Designing a minibinder against a cyanobacterial PatA-like domain

The target is a PatA-like N-terminal domain-containing protein from Cyanobacteriota.

Target sequence: MSTKGSLTDISLPEIFELIEKGNKTGLLKLCAFSEIRTTPLVFYIWVYQGSIVAAANRLDQACLVSLIAKHQGVRNRIVVELAQSCPLDQPLGLCLKNRFVLEKKHLKRLFQMQVLQKVCALFELKDGQFEFEQNIALPTREMTGLSVPLAVMNQYCLLKAPSDGSSPLTKNYNLCCERGRDSTPRLLLGTN

Starting binder: MFAFFRSLLKARSSRSRAERLALYRAVMAIDEHLAGPDEPPEERERRERERRRAYREYVGDDAQ

The predicted pose of the binder on its target:
Amino acid sequence: MSTKGSLTDISLPEIFELIEKGNKTGLLKLCAFSEIRTTPLVFYIWVYQGSIVAAANRLDQACLVSLIAKHQGVRNRIVVELAQSCPLDQPLGLCLKNRFVLEKKHLKRLFQMQVLQKVCALFELKDGQFEFEQNIALPTREMTGLSVPLAVMNQYCLLKAPSDGSSPLTKNYNLCCERGRDSTPRLLLGTN
Amino acid sequence: MFAFFRSLLKARSSRSRAERLALYRAVMAIDEHLAGPDEPPEERERRERERRRAYREYVGDDAQ
């Protein structure tokens, strides 16, 4: 079952509120166009029973693996090989923690980078298309094993950005990743 | 994890105390959910000390 719509008709925090009140499980896809870019900005947000469990800009189930490799300073292939021994029905982050490859502090940092930073930046989108598909299999390879209720995400993301133009991020940068002819893309919250 | 929130909390000098408290509570709710039910006691103690410090530094009208 799939629900589609426009962010001009319903905002992201309102979408989150509906998903949480319904205790829903699924995939929220956001697609926004910029006149600067030749490709749309696409984000995927996975929700389990009203809580966000993962987010990514691709559906290849390899975003968390890459983030782990970067955070640990190791080659991507090393993390891929470690992940192959993890059961497919277990969140990858939890499996690697149980095998003493990662600690809980690493999972918290990974979740912060994967979910908190990226999703809060999306709260500034004023237009674009969304699609919510219910009862999708959980993306265990993108999951740290941590989750946060969507109501708590709304509280945090709506409160943390009361910028009146004094923030360097709002003055000087496109808050979405920019992939034009310039070779220097900007992340939504990672520009320091 | 709490170090992630510290710079955000300290950069809130233009907010009223009520707004600072609301943001503090949202950050603490995230912190609690991310800690999980099987947190070792020493980790819980460290986290509790950091939460009390953050309250005094960011919200605490008594420390200001």

Binding was never measured; every structure and effect here is a computed prediction.

Step 1. Changing the binder's arginine 12 to leucine and histidine 33 to tyrosine is predicted to reduce affinity sharply. Originally, Arg12 hydrogen-bonds to the backbone of target Lys160, and His33 rests on target Pro149. The variant has no reliable placement, so neither replacement can be singled out.

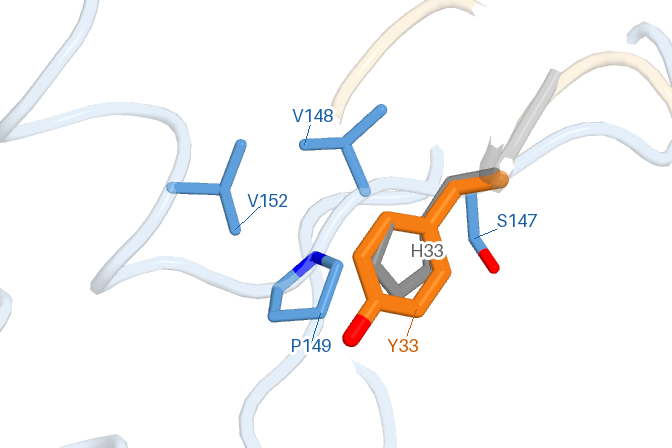
Histidine 33 to tyrosine near target Pro149 and Val152, with the old side chain gray, the new one orange and target residues blue. Dashes in these pictures mark polar contacts in a single prediction; a bond that most other predictions lack is treated as absent in the text.

Step 2. Leucine 23 to phenylalanine, with histidine 33 to tyrosine, yields a binder predicted to grip more firmly than the starting one. Phe23 keeps leucine's contacts with target Leu159 and Lys160 and also reaches Tyr156, plausibly through its broader ring. Tyr33 stays on target Pro149. The binder's Arg12 loses its hydrogen bond, so that bond alone hardly explains step 1. This becomes the working design.

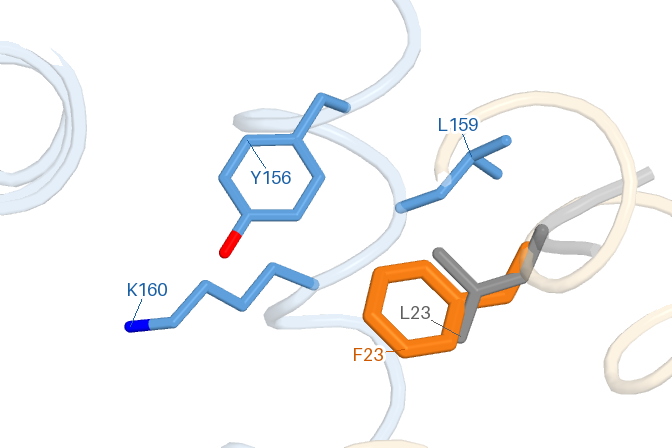
Leucine 23 to phenylalanine beside target Tyr156, Leu159 and Lys160.

Step 3. Isoleucine 30 to methionine, with alanine 35 to valine, greatly weakens predicted binding, and the model cannot dock the variant convincingly. In the working design, Ile30 sits among target Leu116, Val148, Val152 and Tyr156, while the Ala35 backbone hydrogen-bonds to target Lys104. Flexible methionine may fit that hydrophobic patch poorly, or valine may disturb the end of the binder's second helix.

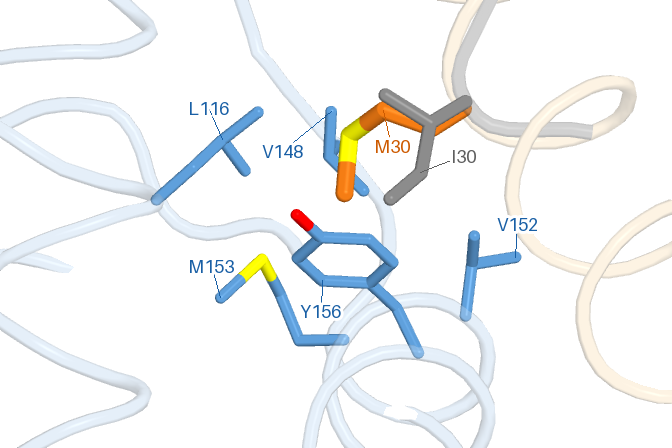
Isoleucine 30 to methionine, overlaid on the earlier pose, among target Leu116, Val148, Val152 and Tyr156.

Step 4. Next come arginine 15 to glutamine and alanine 26 to proline, and computed binding is far weaker than the working design's. Arg15 only grazes target Leu159 and Lys160, whereas Ala26 lies against target Gln155 and Tyr156. No trustworthy pose remains. Proline is the likelier cause, since it breaks backbone hydrogen bonding within a helix.

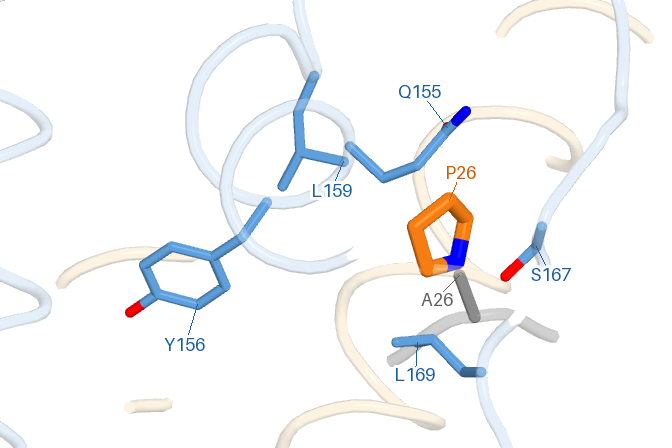
Alanine 26 to proline near target Gln155, Tyr156 and Leu159.

Step 5. Phenylalanine 2 to tryptophan and phenylalanine 5 to tyrosine probably reduce predicted affinity. Phe2 lies on target Lys108 and Gln112, and Phe5 on target Leu116, but neither larger ring keeps a steady contact. The binder's Leu8 also leaves target Tyr156, and its Arg47 approaches the like-charged target Lys108. The working design stands.

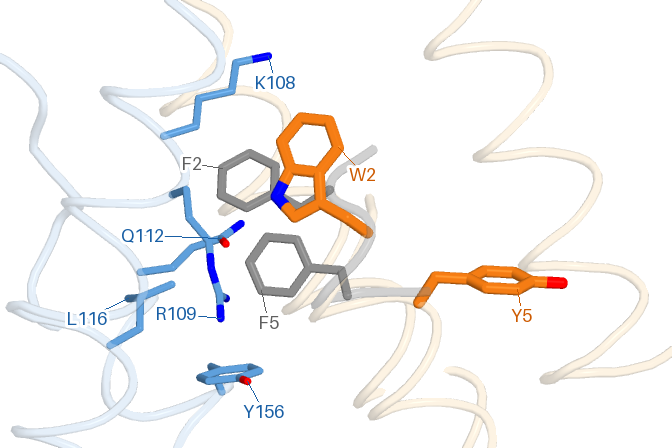
Phenylalanine 2 to tryptophan and phenylalanine 5 to tyrosine near target Lys108, Gln112 and Leu116.

Step 6. Phenylalanine 4 to tyrosine, alanine 29 to isoleucine, isoleucine 30 to leucine and proline 40 to serine yield a binder expected to grip more firmly. Ile29 packs against target Val152, which alanine scarcely reached. Tyr4 keeps target Gln112, Leu30 keeps the hydrophobic patch, and Ser40, like proline, makes no lasting contact. The binder's Asp38 gains a salt bridge to target Lys104, while its Ala26 loses target Tyr156. The added packing and charge pairing may both help. All four replacements enter the working design.

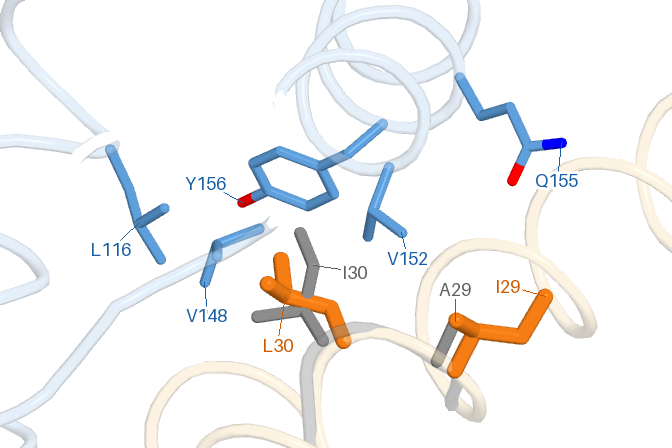
Isoleucine 30 to leucine and alanine 29 to isoleucine by target Leu116, Val148, Val152 and Tyr156.

Step 7. Tyrosine 4 to histidine, phenylalanine 23 to methionine, alanine 35 to tyrosine and aspartate 38 to tyrosine severely weaken modelled binding, leaving no credible pose. Tyrosine cannot reproduce Asp38's salt bridge to target Lys104, which also bonds to the Ala35 backbone. The old contacts of Tyr4 with target Gln112 and Phe23 with target Tyr156 are at stake too.

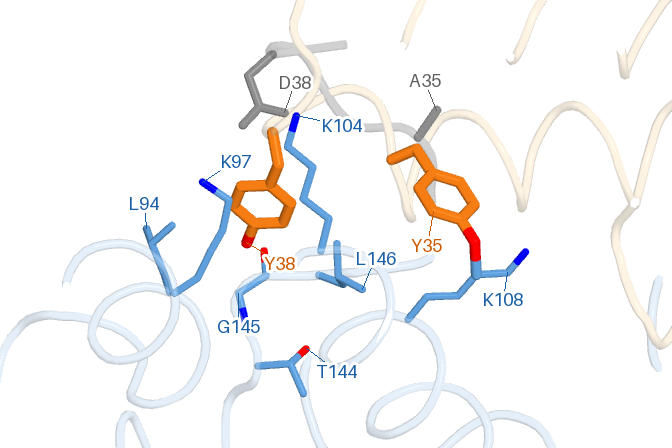
Aspartate 38 to tyrosine and alanine 35 to tyrosine near target Lys104, Lys108 and Leu146.

Step 8. With tyrosine 4 to phenylalanine, arginine 15 to alanine, tyrosine 33 to phenylalanine and leucine 34 to valine, predicted binding is far below the working design's, and placement is uncertain. By now Arg15 hydrogen-bonds to the backbone of target Leu159, which an alanine side chain cannot do. Valine may fall short of target Lys108, Phe111 and Leu146, where Leu34 nestles. Both tyrosines also lose their hydroxyls.

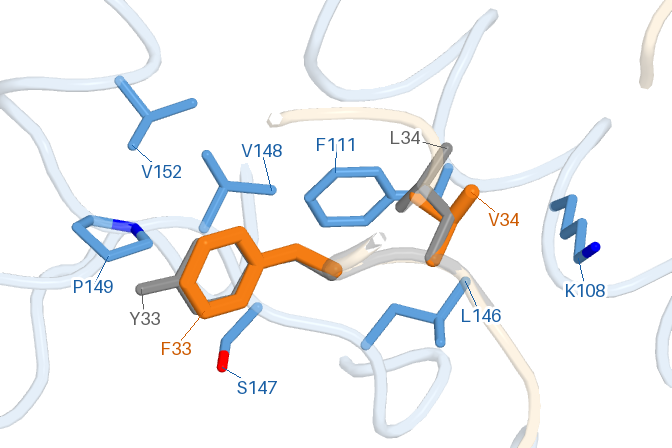
Tyrosine 33 to phenylalanine and leucine 34 to valine, overlaid on the earlier pose, near target Phe111, Leu146 and Pro149.

Step 9. Phenylalanine 23 to methionine, with leucine 34 to tyrosine, is predicted to cut affinity drastically, and no dependable complex emerges. Methionine lacks the flat ring that meets target Tyr156, and tyrosine may be too bulky for leucine's place beside target Phe111 and Leu146.

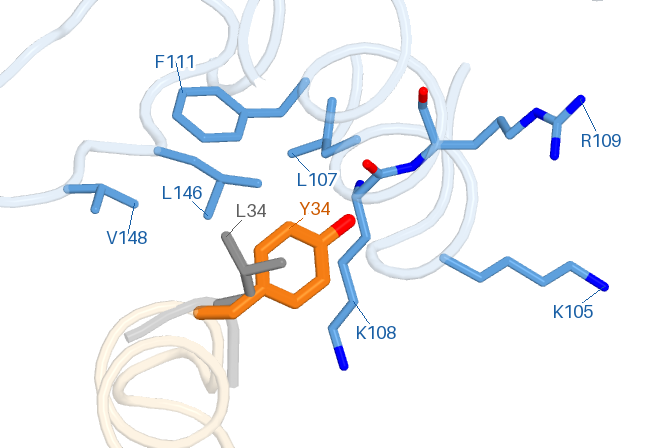
Leucine 34 to tyrosine, overlaid on the earlier pose, beside target Lys108, Phe111 and Leu146.

Step 10. Phenylalanine 5 to tryptophan, phenylalanine 23 to methionine, leucine 30 to isoleucine and tyrosine 33 to leucine yield a much looser predicted grip, with no settled pose. All four alter hydrophobic contacts, including Phe5 on target Leu116 and Tyr33 on target Pro149 and Val152. Ile30 was accommodated earlier, which points toward the other three.

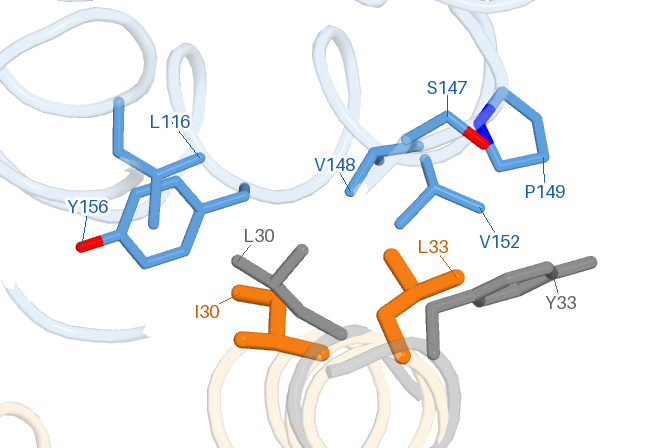
Tyrosine 33 to leucine and leucine 30 to isoleucine, overlaid on the earlier pose, near target Pro149, Val152 and Tyr156.

Step 11. Leucine 8 to methionine, with arginine 15 to tyrosine, greatly weakens computed binding. Leu8 leans on target Tyr156 and Lys160, and Arg15 bonds to the neighboring Leu159 backbone. The variant cannot be placed reliably, perhaps because both supports at this end of the target helix change together.

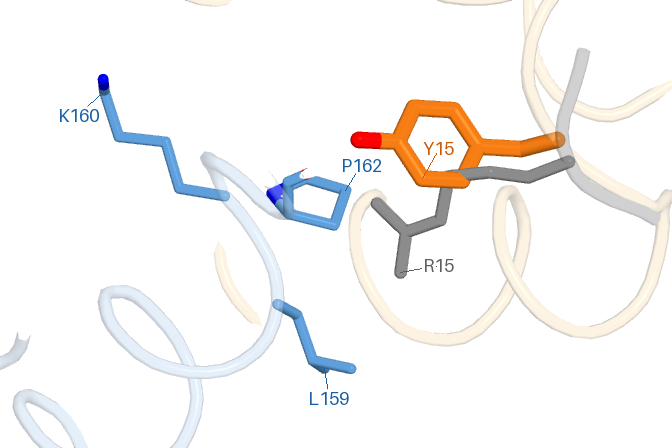
Arginine 15 to tyrosine, overlaid on the earlier pose, near target Leu159, Lys160 and Pro162.

Step 12. For valine 27 to isoleucine, isoleucine 29 to threonine, leucine 30 to tyrosine and alanine 35 to asparagine, expected binding is far weaker than the working design's, with no clear docking position. Val27 touches target Tyr156, Ile29 touches target Val152, and Leu30 touches both. Tyrosine could crowd this patch, while threonine offers it less hydrophobic surface.

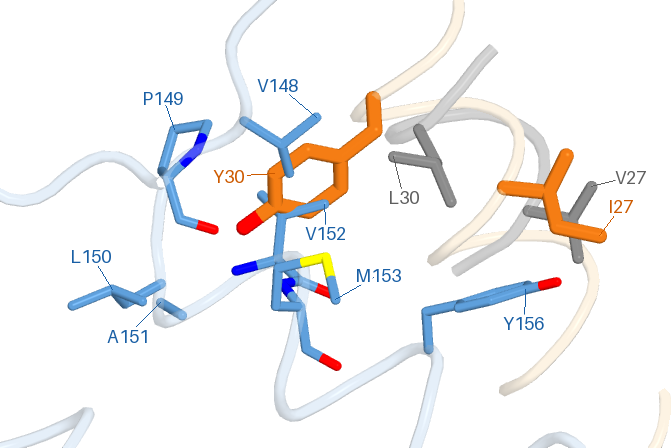
Leucine 30 to tyrosine and valine 27 to isoleucine, overlaid on the earlier pose, by target Val148, Val152 and Tyr156.

Step 13. Leucine 30 to isoleucine, tyrosine 33 to aspartate, aspartate 38 to valine and glutamate 39 to isoleucine are predicted to reduce affinity. The binder adopts a different pose, where none of the four holds a steady contact. Plausibly, aspartate is unwelcome against nonpolar target Pro149 and Val152, and removing two acidic residues costs the attraction to target Lys104.

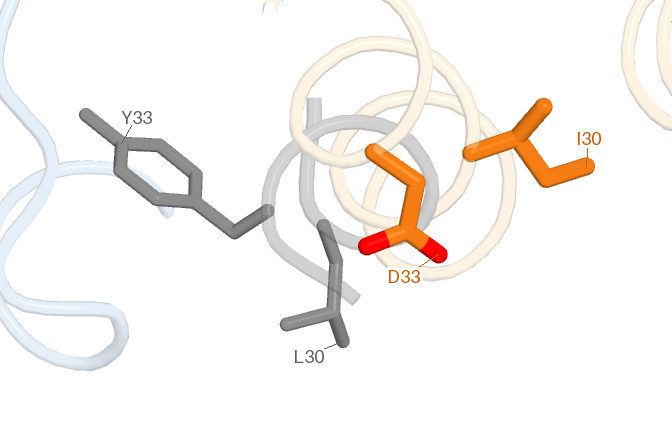
Leucine 30 to isoleucine and tyrosine 33 to aspartate, with the old binder overlaid on the new pose and no target residue near enough to draw.

Step 14. Leucine 34 to isoleucine, with glutamate 43 to lysine, yields a binder modelled to hold far less firmly, without a convincing pose. Glu43 forms another salt bridge to target Lys104, so lysine would turn attraction into repulsion. Isoleucine, branching nearer the backbone, may also fit poorly against target Phe111 and Leu146.

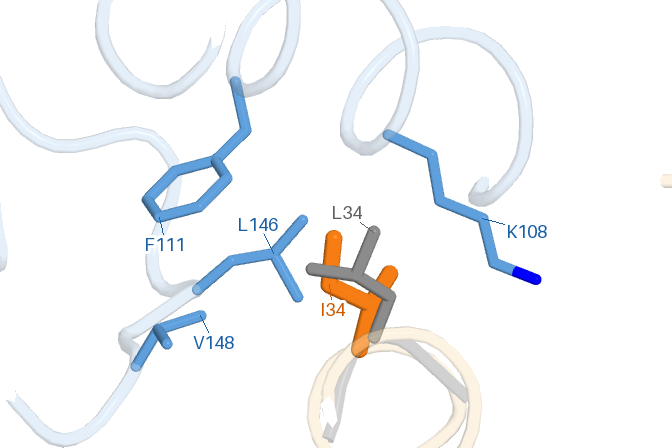
Leucine 34 to isoleucine, overlaid on the earlier pose, beside target Lys108, Phe111 and Leu146.

Step 15. Phenylalanine 2 to methionine, phenylalanine 23 to isoleucine, leucine 30 to valine and tyrosine 33 to phenylalanine sharply weaken predicted binding, and the pose is unresolved. Phe2 covers target Lys108, Arg109 and Gln112, while Phe23 and Leu30 flank target Tyr156. Losing two rings and shortening residue 30 probably leaves too little packing.

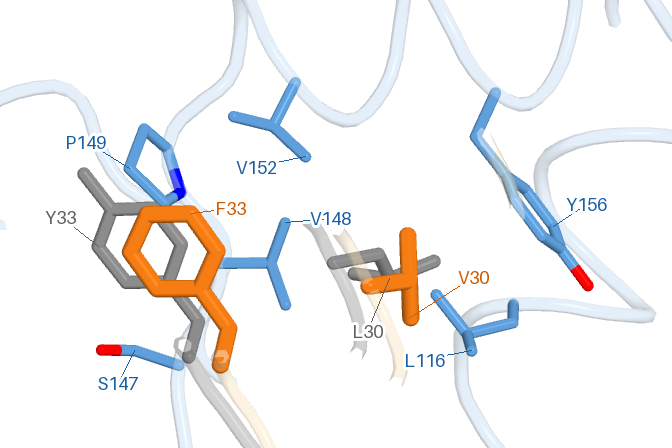
Tyrosine 33 to phenylalanine and leucine 30 to valine near target Val148, Pro149, Val152 and Tyr156.

Step 16. With tyrosine 4 to phenylalanine and serine 40 to proline, computed binding is far weaker than the working design's. Phe4 still meets target Gln112 and residue 40 still has no steady contact, though the binder's Phe2 loses target Lys108. These small shifts do not explain so large a drop. Both replacements reverse parts of step 6, so Tyr4, Ser40 or both seem to matter.

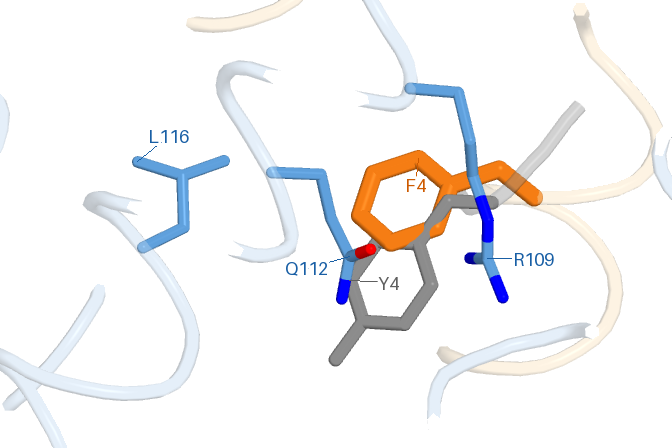
Tyrosine 4 to phenylalanine, with the old binder overlaid on the new pose, near target Arg109, Gln112 and Leu116.

The best design is that of step 6, carrying Tyr4, Phe23, Ile29, Leu30, Tyr33 and Ser40. It is predicted to bind far better than the starting binder, through a confidently modelled interface.

Final binder: MFAYFRSLLKARSSRSRAERLAFYRAVMILDEYLAGPDESPEERERRERERRRAYREYVGDDAQ

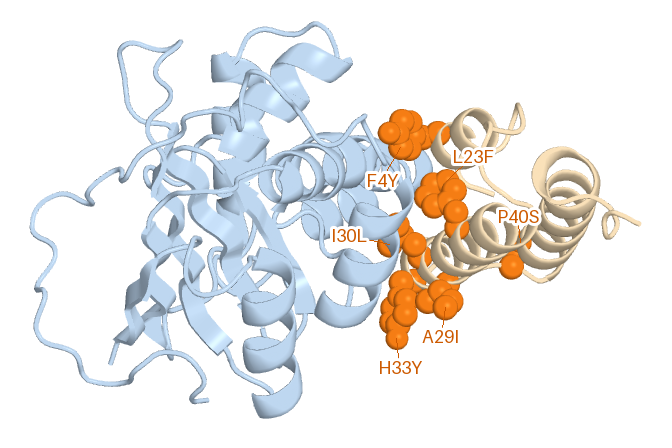
The final complex, with the target pale blue, the binder pale orange and side chains that differ from the start as orange spheres.

The predictions favor a hydrophobic face on the binder's second helix: phenylalanine at 23 and valine at 27 against target Tyr156, isoleucine at 29 on target Val152, leucine at 30 in the central patch, tyrosine at 33 over target Pro149, and leucine at 34 beside target Phe111 and Leu146. The binder's Phe2, Tyr4, Phe5 and Leu8 extend the packing across target Gln112, Leu116 and Tyr156. At the edges, the models favor binder Arg15 reaching the target Leu159 backbone, and acidic residues at binder positions 38 and 43 facing target Lys104.

They disfavor proline within that helix, charge at 33, a tyrosine at 30 or 34, smaller side chains on the hydrophobic face, loss of the acidic residues, and restoring Phe4 and Pro40 together. Every step combines replacements, so these preferences remain inferences about individual positions.